Shaping a nanobody against YbaK/prolyl-tRNA synthetase

The nanobody covers a largely helical surface of YbaK/prolyl-tRNA synthetase from Eubacteriales, where hydrophobic side chains lie beside charged ones and polar loops. Every structure and binding effect here is a prediction from modelled interfaces, not a measurement.

Target sequence: MFFDGAGCKNLFLRNRKGDIHYLVVVEESKTVDLKKLSKDIGSTPLSFGSEERLYNNLGLMRGSVTPMGLINNTDKKVKLIIDSDLAKSQKIAVHPNVNTATIVLSLKDLEKFVHWCGNEFSYIKI

Starting nanobody: DVQLQASGGGSVQAGGSLRLSCVASQNFSADVVMGWYRQVPGSQRERVALIISNNTVPAGSVEGRFTISRDNAKNSIYLQMNNLKPEDSAVYYCRADQGGIYWGQGTQVTVSS

Predicted complex (target, then binder):
Amino acid sequence: MFFDGAGCKNLFLRNRKGDIHYLVVVEESKTVDLKKLSKDIGSTPLSFGSEERLYNNLGLMRGSVTPMGLINNTDKKVKLIIDSDLAKSQKIAVHPNVNTATIVLSLKDLEKFVHWCGNEFSYIKI
Amino acid sequence: DVQLQASGGGSVQAGGSLRLSCVASQNFSADVVMGWYRQVPGSQRERVALIISNNTVPAGSVEGRFTISRDNAKNSIYLQMNNLKPEDSAVYYCRADQGGIYWGQGTQVTVSS
């Protein structure tokens, strides 16, 4: 698929206790060092959230992780982390909550969406 | 200030369809987030669907049966509701976020089995 935006991958993570979840948006070819990330955000060691945790928090299935799932996060406790290197692209490609096609939206539109949902977000150099 | 006027509710049998409308008192900015919520008595308002620019985001709870759309020429958004179920019965509210949060007055949807 060819489009005018950065291709992204989405990591659904949790702290050791499992009471805090993170959704991390990075460029799809980037390698993410979870040990470094946990230190940078002040978390206990990070690990991937289970499929059950993903569904319960974001209403999503494995293989369909997207920041658009925040619409389903009723307690608003999932924290969105956006790789600051994505800001260079101005647009990113994300999966929709339902069905097939990649959505291309500006980072400003993503920020407005997250603000509407009420979730916390931050830009981190990953 | 933006004022929002919701309409299109009513009574319908299960399996039926309704189209809700929400008209704003002034032009939307192209990048305004707008959406629909619903509420049954005794519960918090539940998000139903959002639209931002040309991107629509339905909530998982509506299982793909509802479609939000926008007509900027009429300063309106719509919610097309298909295959309605009794559990869809609620007051439906539109919301816009443009320099503040604005809510419509709500429109009742009642789905009988």

Numbering runs sequentially along each chain, without an antibody scheme. One helical stretch of the target presents D109, K112, F113, H115 and W116, and another supplies M68, I71 and N72. The binder meets them with its three loops, CDR1 to CDR3, and part of its framework. Each candidate mutates the parent sequence, the best binder so far, and is compared with it.

Q: What does V33L do in CDR1?

A: It is predicted to be harmless, with no clear gain. Valine rests against the target's K112 and W116, and the longer leucine keeps that contact while also reaching F113. The extra reach apparently adds little, and V33 stays.

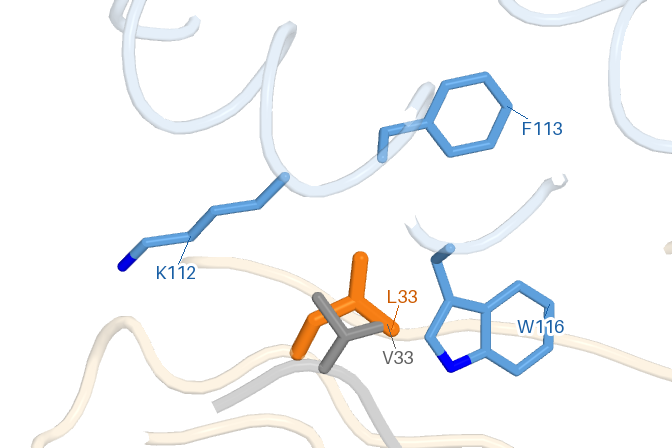
V33L is shown by target K112, F113 and W116, with the old side chain gray, the new one orange and target residues blue. Dashes in these pictures mark polar contacts in a single prediction; some don't hold up in repeat predictions, and the text doesn't count them.

Q: How does R95N+G100N in CDR3 fare?

A: The prediction is helpful, and this becomes the parent sequence. Arginine 95 lies against the target's W116, whereas asparagine both touches it and hydrogen-bonds to it. Binder Y37 gains a hydrogen bond to the W116 backbone, and binder R47 now meets that residue too, though it also nears the like-charged target K76. Position 100 has no lasting contact before or after. A better fit around the tryptophan is plausible, but this pair does not separate the mutations.

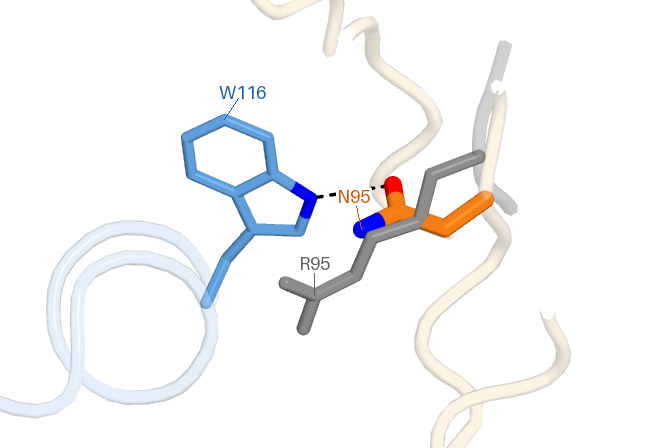
R95N is shown beside target W116.

Q: What follows from I52L in CDR2?

A: It is predicted to be very harmful and is dropped. Isoleucine sits against the target's D109 and K112, but with leucine the complex cannot be modelled reliably. The two are equal in size and differ in branching, so shape may matter in this setting, though the contacts do not show how.

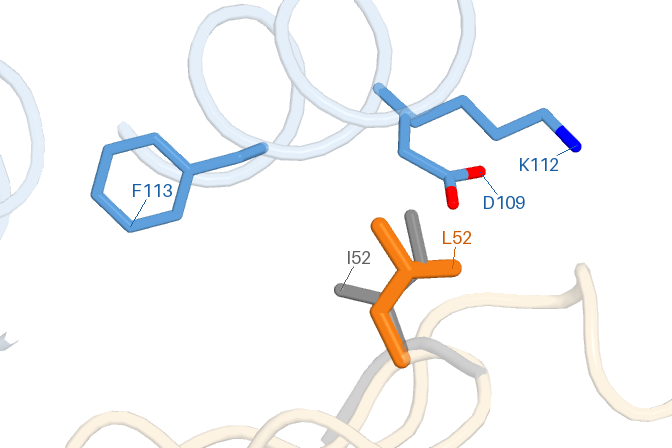
I52L is shown with target D109, K112 and F113.

Q: And D97V in CDR3?

A: This one is predicted to be harmful, so D97 remains. Aspartate hydrogen-bonds to the target's H115 and the backbone of W116. Valine can lean on W116 but has no polar side-chain atoms to replace those bonds, which probably explains the loss. Binder D31 also comes close to the target's similarly negative D109.

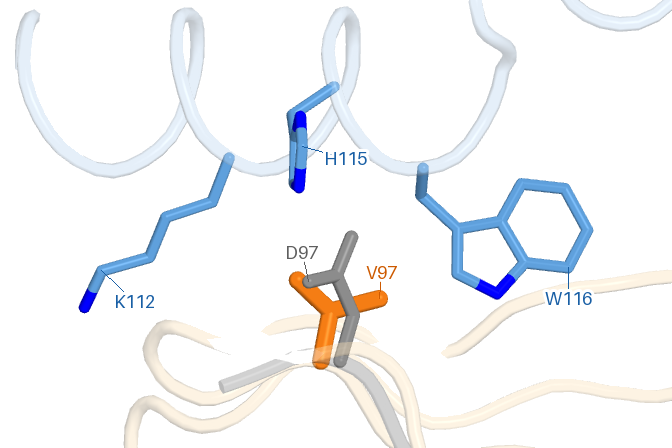
D97V is shown with target K112, H115 and W116.

Q: What happens with V33R+G99N, in CDR1 and CDR3?

A: The pair is predicted to be strongly harmful and is discarded. No dependable binding arrangement emerges. Arginine would put a long, positive side chain where valine meets the target's positive K112 and aromatic W116, a likely mismatch. However, binder G99, which grazes target H115, changes too and may share the blame.

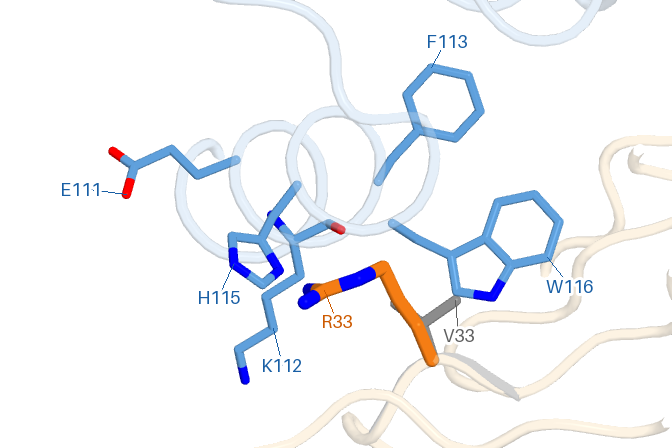
The V33R variant is laid onto the parent's pose beside target K112, F113, H115 and W116.

Q: What comes of P58Y in CDR2?

A: Tyrosine is predicted to be helpful and joins the parent sequence. Proline's backbone hydrogen-bonds to the target's N97, while tyrosine only brushes N97 and I71. Binder E63 gains contact with target V98, but binder L50 and A59 lose their close fit against target I71. These contacts do not explain the gain. Removing proline's rigid ring may let the loop settle differently.

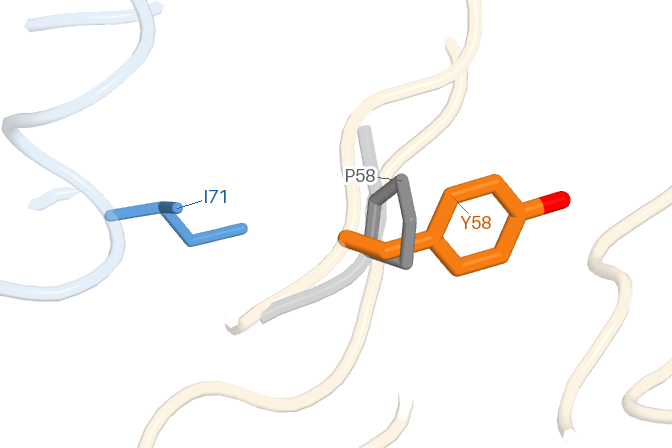
P58Y is shown near target I71.

Q: How about S53T+N95Y, in CDR2 and CDR3?

A: Predicted to be severely harmful, this candidate is set aside. It yields no trustworthy complex. In the parent, S53 hydrogen-bonds to the target's D109 and N95 to its W116. Threonine keeps a hydroxyl but adds a methyl group, while tyrosine adds a whole ring. Crowding is plausible at either site.

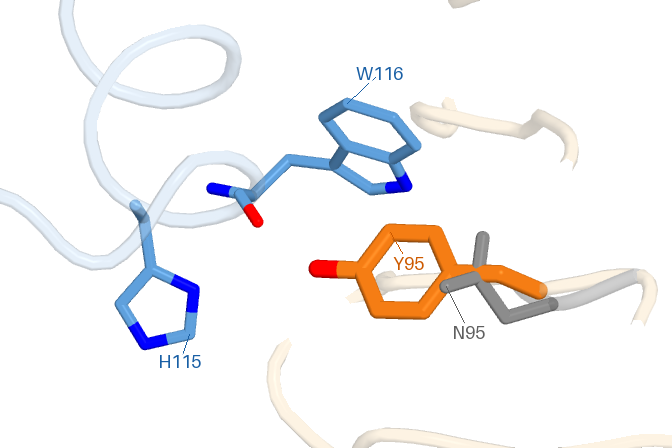
The N95Y variant is laid onto the parent's pose near target H115 and W116.

Q: What is the effect of D31S+N55A+V57F, across CDR1 and CDR2?

A: Together they are predicted to be very harmful, and none is kept. Serine 31 retains the backbone hydrogen bond to the target's K112 but, lacking charge, loses the salt bridge. Alanine 55 has only slight contact with target L105. Phenylalanine 57 still meets target M68 and F113, trading I71 for L105. Binder D97 also loses its hold on target W116. The lost polar contacts are reasonable suspects, though no mutation is isolated.

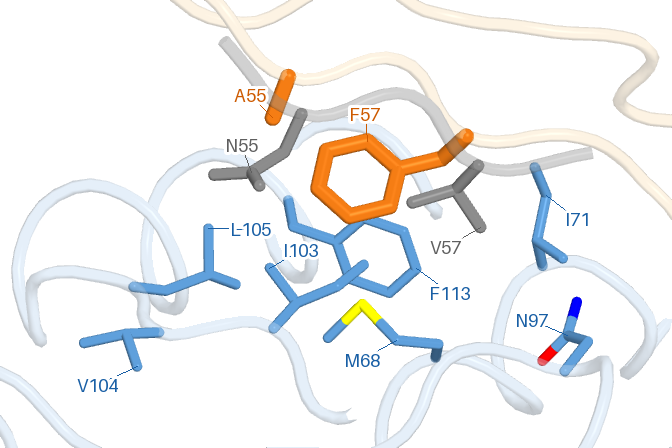
V57F and N55A are shown with target M68, I71, I103, L105 and F113.

Q: Where does V33I+I52L+S53Q, in the same loops, lead?

A: The predicted effect is strongly harmful, leaving the parent unchanged. Isoleucine 33 adds contact with the target's F113, but leucine 52 loses K112, and glutamine 53 merely skims D109, to which serine hydrogen-bonds. Binder I101 gains contact with target H115, while binder D97 again lets go of W116. The added hydrophobic contact seems a poor exchange for the hydrogen bonds.

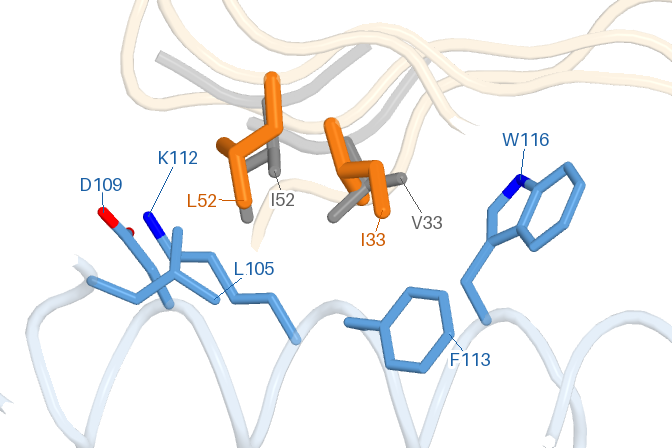
V33I and I52L are shown with target D109, K112, F113 and W116.

Q: What does V33F do by itself?

A: Phenylalanine is predicted to be highly harmful, so valine stays. The ring keeps the target's K112 and reaches D109 and F113, but gives up W116. Binder I52 loses target K112, and binder D97 loses its bond and contact with target W116. Since leucine is tolerated here, the site seems to have some spare room, but too little for a ring.

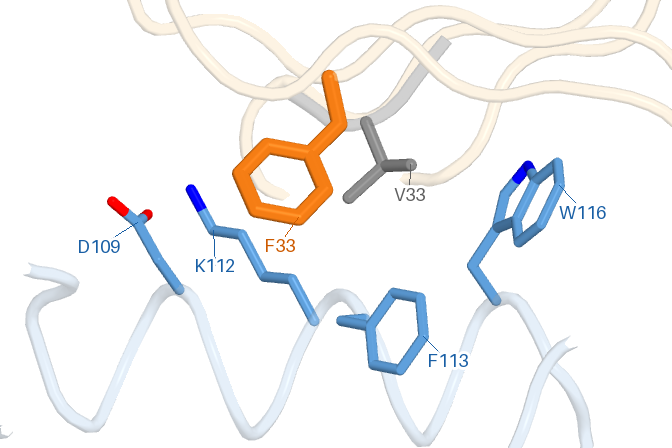
V33F is shown with target D109, K112, F113 and W116.

Q: What if N95R restores the starting residue?

A: The reversal is predicted to be very harmful and is rejected. Asparagine's hydrogen bond to the target's W116 is replaced by no reliable model at all. This isolates position 95 and, consistent with the tyrosine candidate, suggests that the current parent needs a compact polar side chain there.

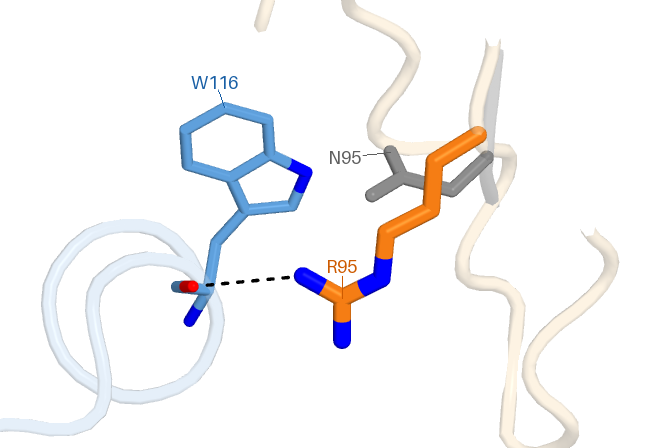
N95R is shown beside target W116.

Q: How does L50Q+I52V+D97T, in CDR2 and CDR3, turn out?

A: It is predicted to be severely harmful and goes no further. Its placement on the target is uncertain. Glutamine puts a polar group where L50 meets the target's aromatic F113 and W116, valine shortens the side chain facing D109 and K112, and threonine removes the carboxylate near H115. Any of these could contribute.

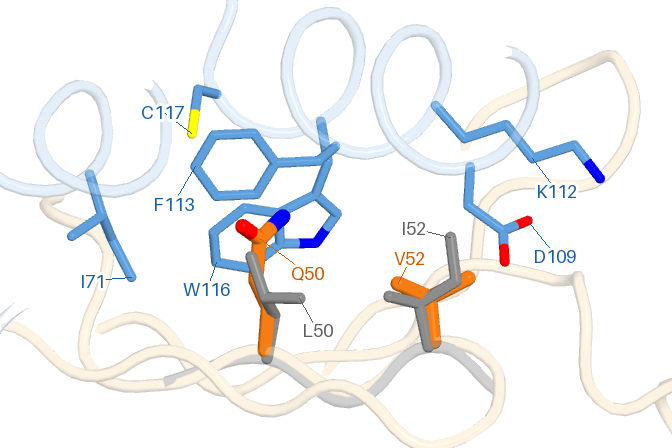
The variant with L50Q and I52V is laid onto the parent's pose by target D109, K112, F113 and W116.

Q: What about G35R+N55V, in CDR1 and CDR2?

A: A strongly harmful effect is predicted, and neither is retained. There is no credible complex to inspect. Glycine 35 lies at the edge of the target's W116, where arginine may find no room. Valine also removes the amide of N55 beside target L105, so the cause is unresolved.

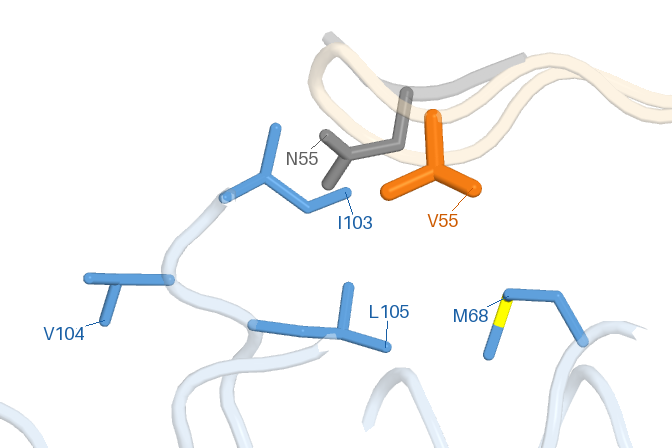
N55V is shown with target M68, I103, V104 and L105.

Q: What does I52L+V57F+A59G do within CDR2?

A: The combination is predicted to be helpful, and all three enter the parent sequence. Leucine 52 keeps isoleucine's contacts with the target's D109 and K112. Phenylalanine 57 lies against target M68 and F113, suitable hydrophobic partners, but leaves I71. Glycine 59, like alanine, only grazes target I71 and N72. The contacts offer no clear explanation. Since I52L and V57F both appear in earlier losing candidates, context evidently matters; perhaps glycine's flexibility helps the loop accommodate them.

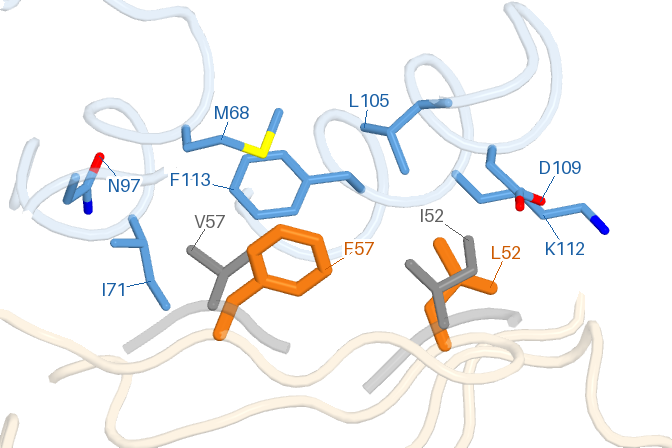
V57F and I52L are shown with target M68, I71, D109, K112 and F113.

Q: And G59S+I101M, in CDR2 and CDR3?

A: This pair is predicted to be harmless, but without an advantage it is not adopted. Serine stays on the fringe of the target's I71 and N72, so glycine does not seem essential. Methionine rests against target W116, whereas isoleucine only brushes H115. Both positions appear to allow some variation.

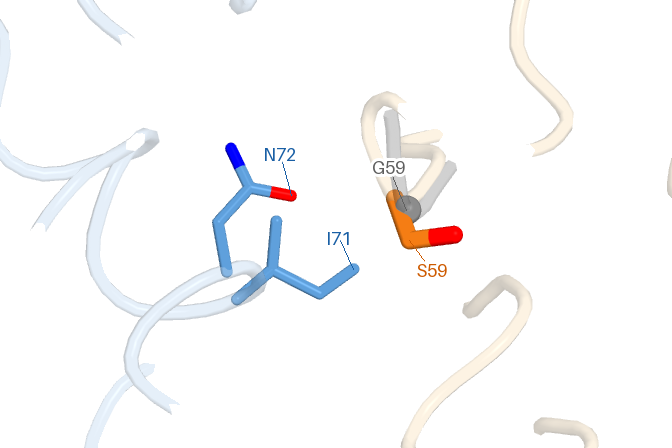
G59S is shown near target I71 and N72.

Q: What results from V33M+Y58L+G99N, spanning all three loops?

A: The set is predicted to be very harmful, so the parent stands. Methionine 33 preserves contact with the target's K112 and W116, leucine 58 remains peripheral, and asparagine 99 loses glycine's light touch on H115. Binder R47 exchanges a hydrogen bond to target N119 for one to the I71 backbone, and binder N55 gains target I103. Binder N95 and D97 lose their close fit against target W116 and H115, respectively. CDR3 may be disturbed, but the responsible mutation is unknown.

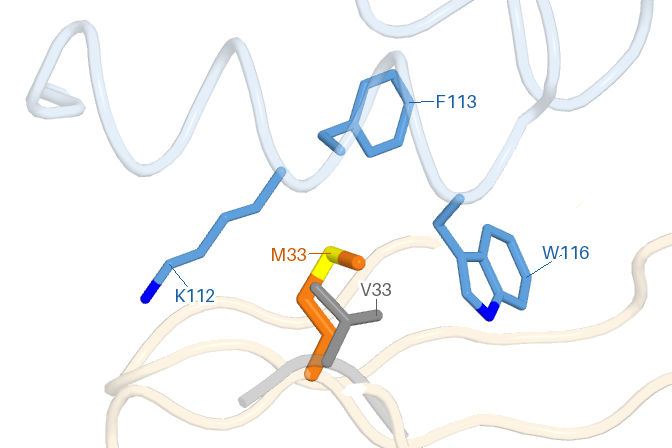
V33M is shown with target K112, F113 and W116.

Q: How does L52P+N55L+D97G, in CDR2 and CDR3, compare?

A: It is predicted to be highly harmful and is left behind. The binder finds no convincing position. Proline constrains the backbone facing the target's D109 and K112, leucine replaces an asparagine near I103 and L105, and glycine removes the side chain bonding to H115. That last loss fits the D97V result, although the others may contribute.

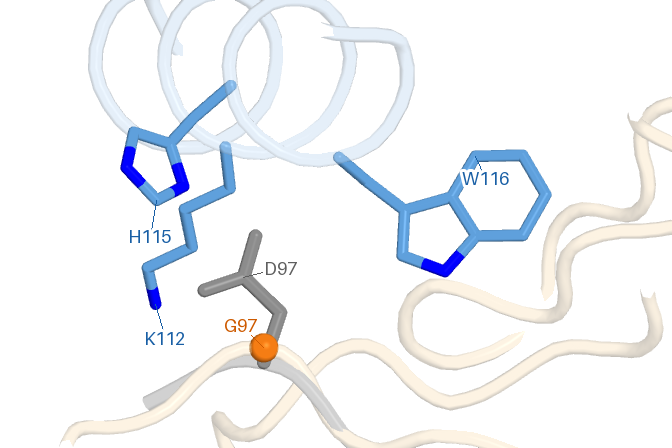
The D97G variant is laid onto the parent's pose near target K112, H115 and W116.

The best design carries I52L+V57F+P58Y+A59G+R95N+G100N. It is predicted to bind far better than the start, with a confidently modelled interface.

Final nanobody: DVQLQASGGGSVQAGGSLRLSCVASQNFSADVVMGWYRQVPGSQRERVALILSNNTFYGGSVEGRFTISRDNAKNSIYLQMNNLKPEDSAVYYCNADQGNIYWGQGTQVTVSS

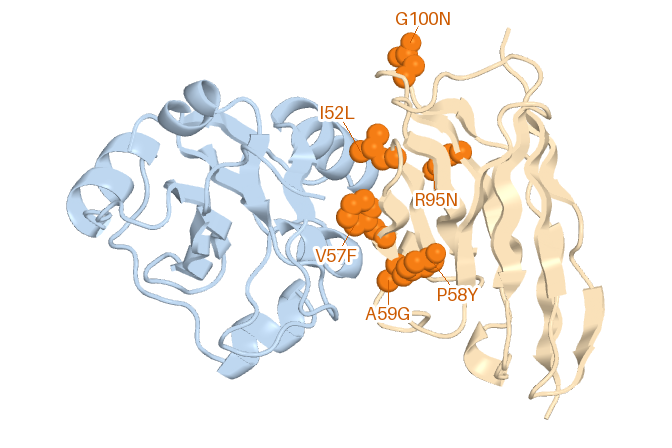
The final complex shows the target in pale blue, the binder in pale orange and side chains that differ from the start as orange spheres.

The predictions favor a binder that surrounds the target's W116 without crowding it. That means a compact polar asparagine at binder position 95, aspartate at 97 bonding to target H115 and the W116 backbone, and a modest aliphatic side chain, valine or leucine, at 33. Binder Y37 and L50 complete this enclosure.

Nearby, the favored design keeps D31 paired with target K112 and S53 bonded to target D109, while framework R47 and G60 hydrogen-bond to the target around N72, N73 and C117. Hydrophobic residues at binder positions 52 and 57 cover the target's D109 and K112, and its M68 and F113, respectively, but their best shapes depend on their neighbors. Tyrosine is preferred over proline at 58.

The predictions argue against an aromatic ring at binder position 33, a bulky residue at 95, and giving up the hydrogen bonds at 97 for hydrophobic contact.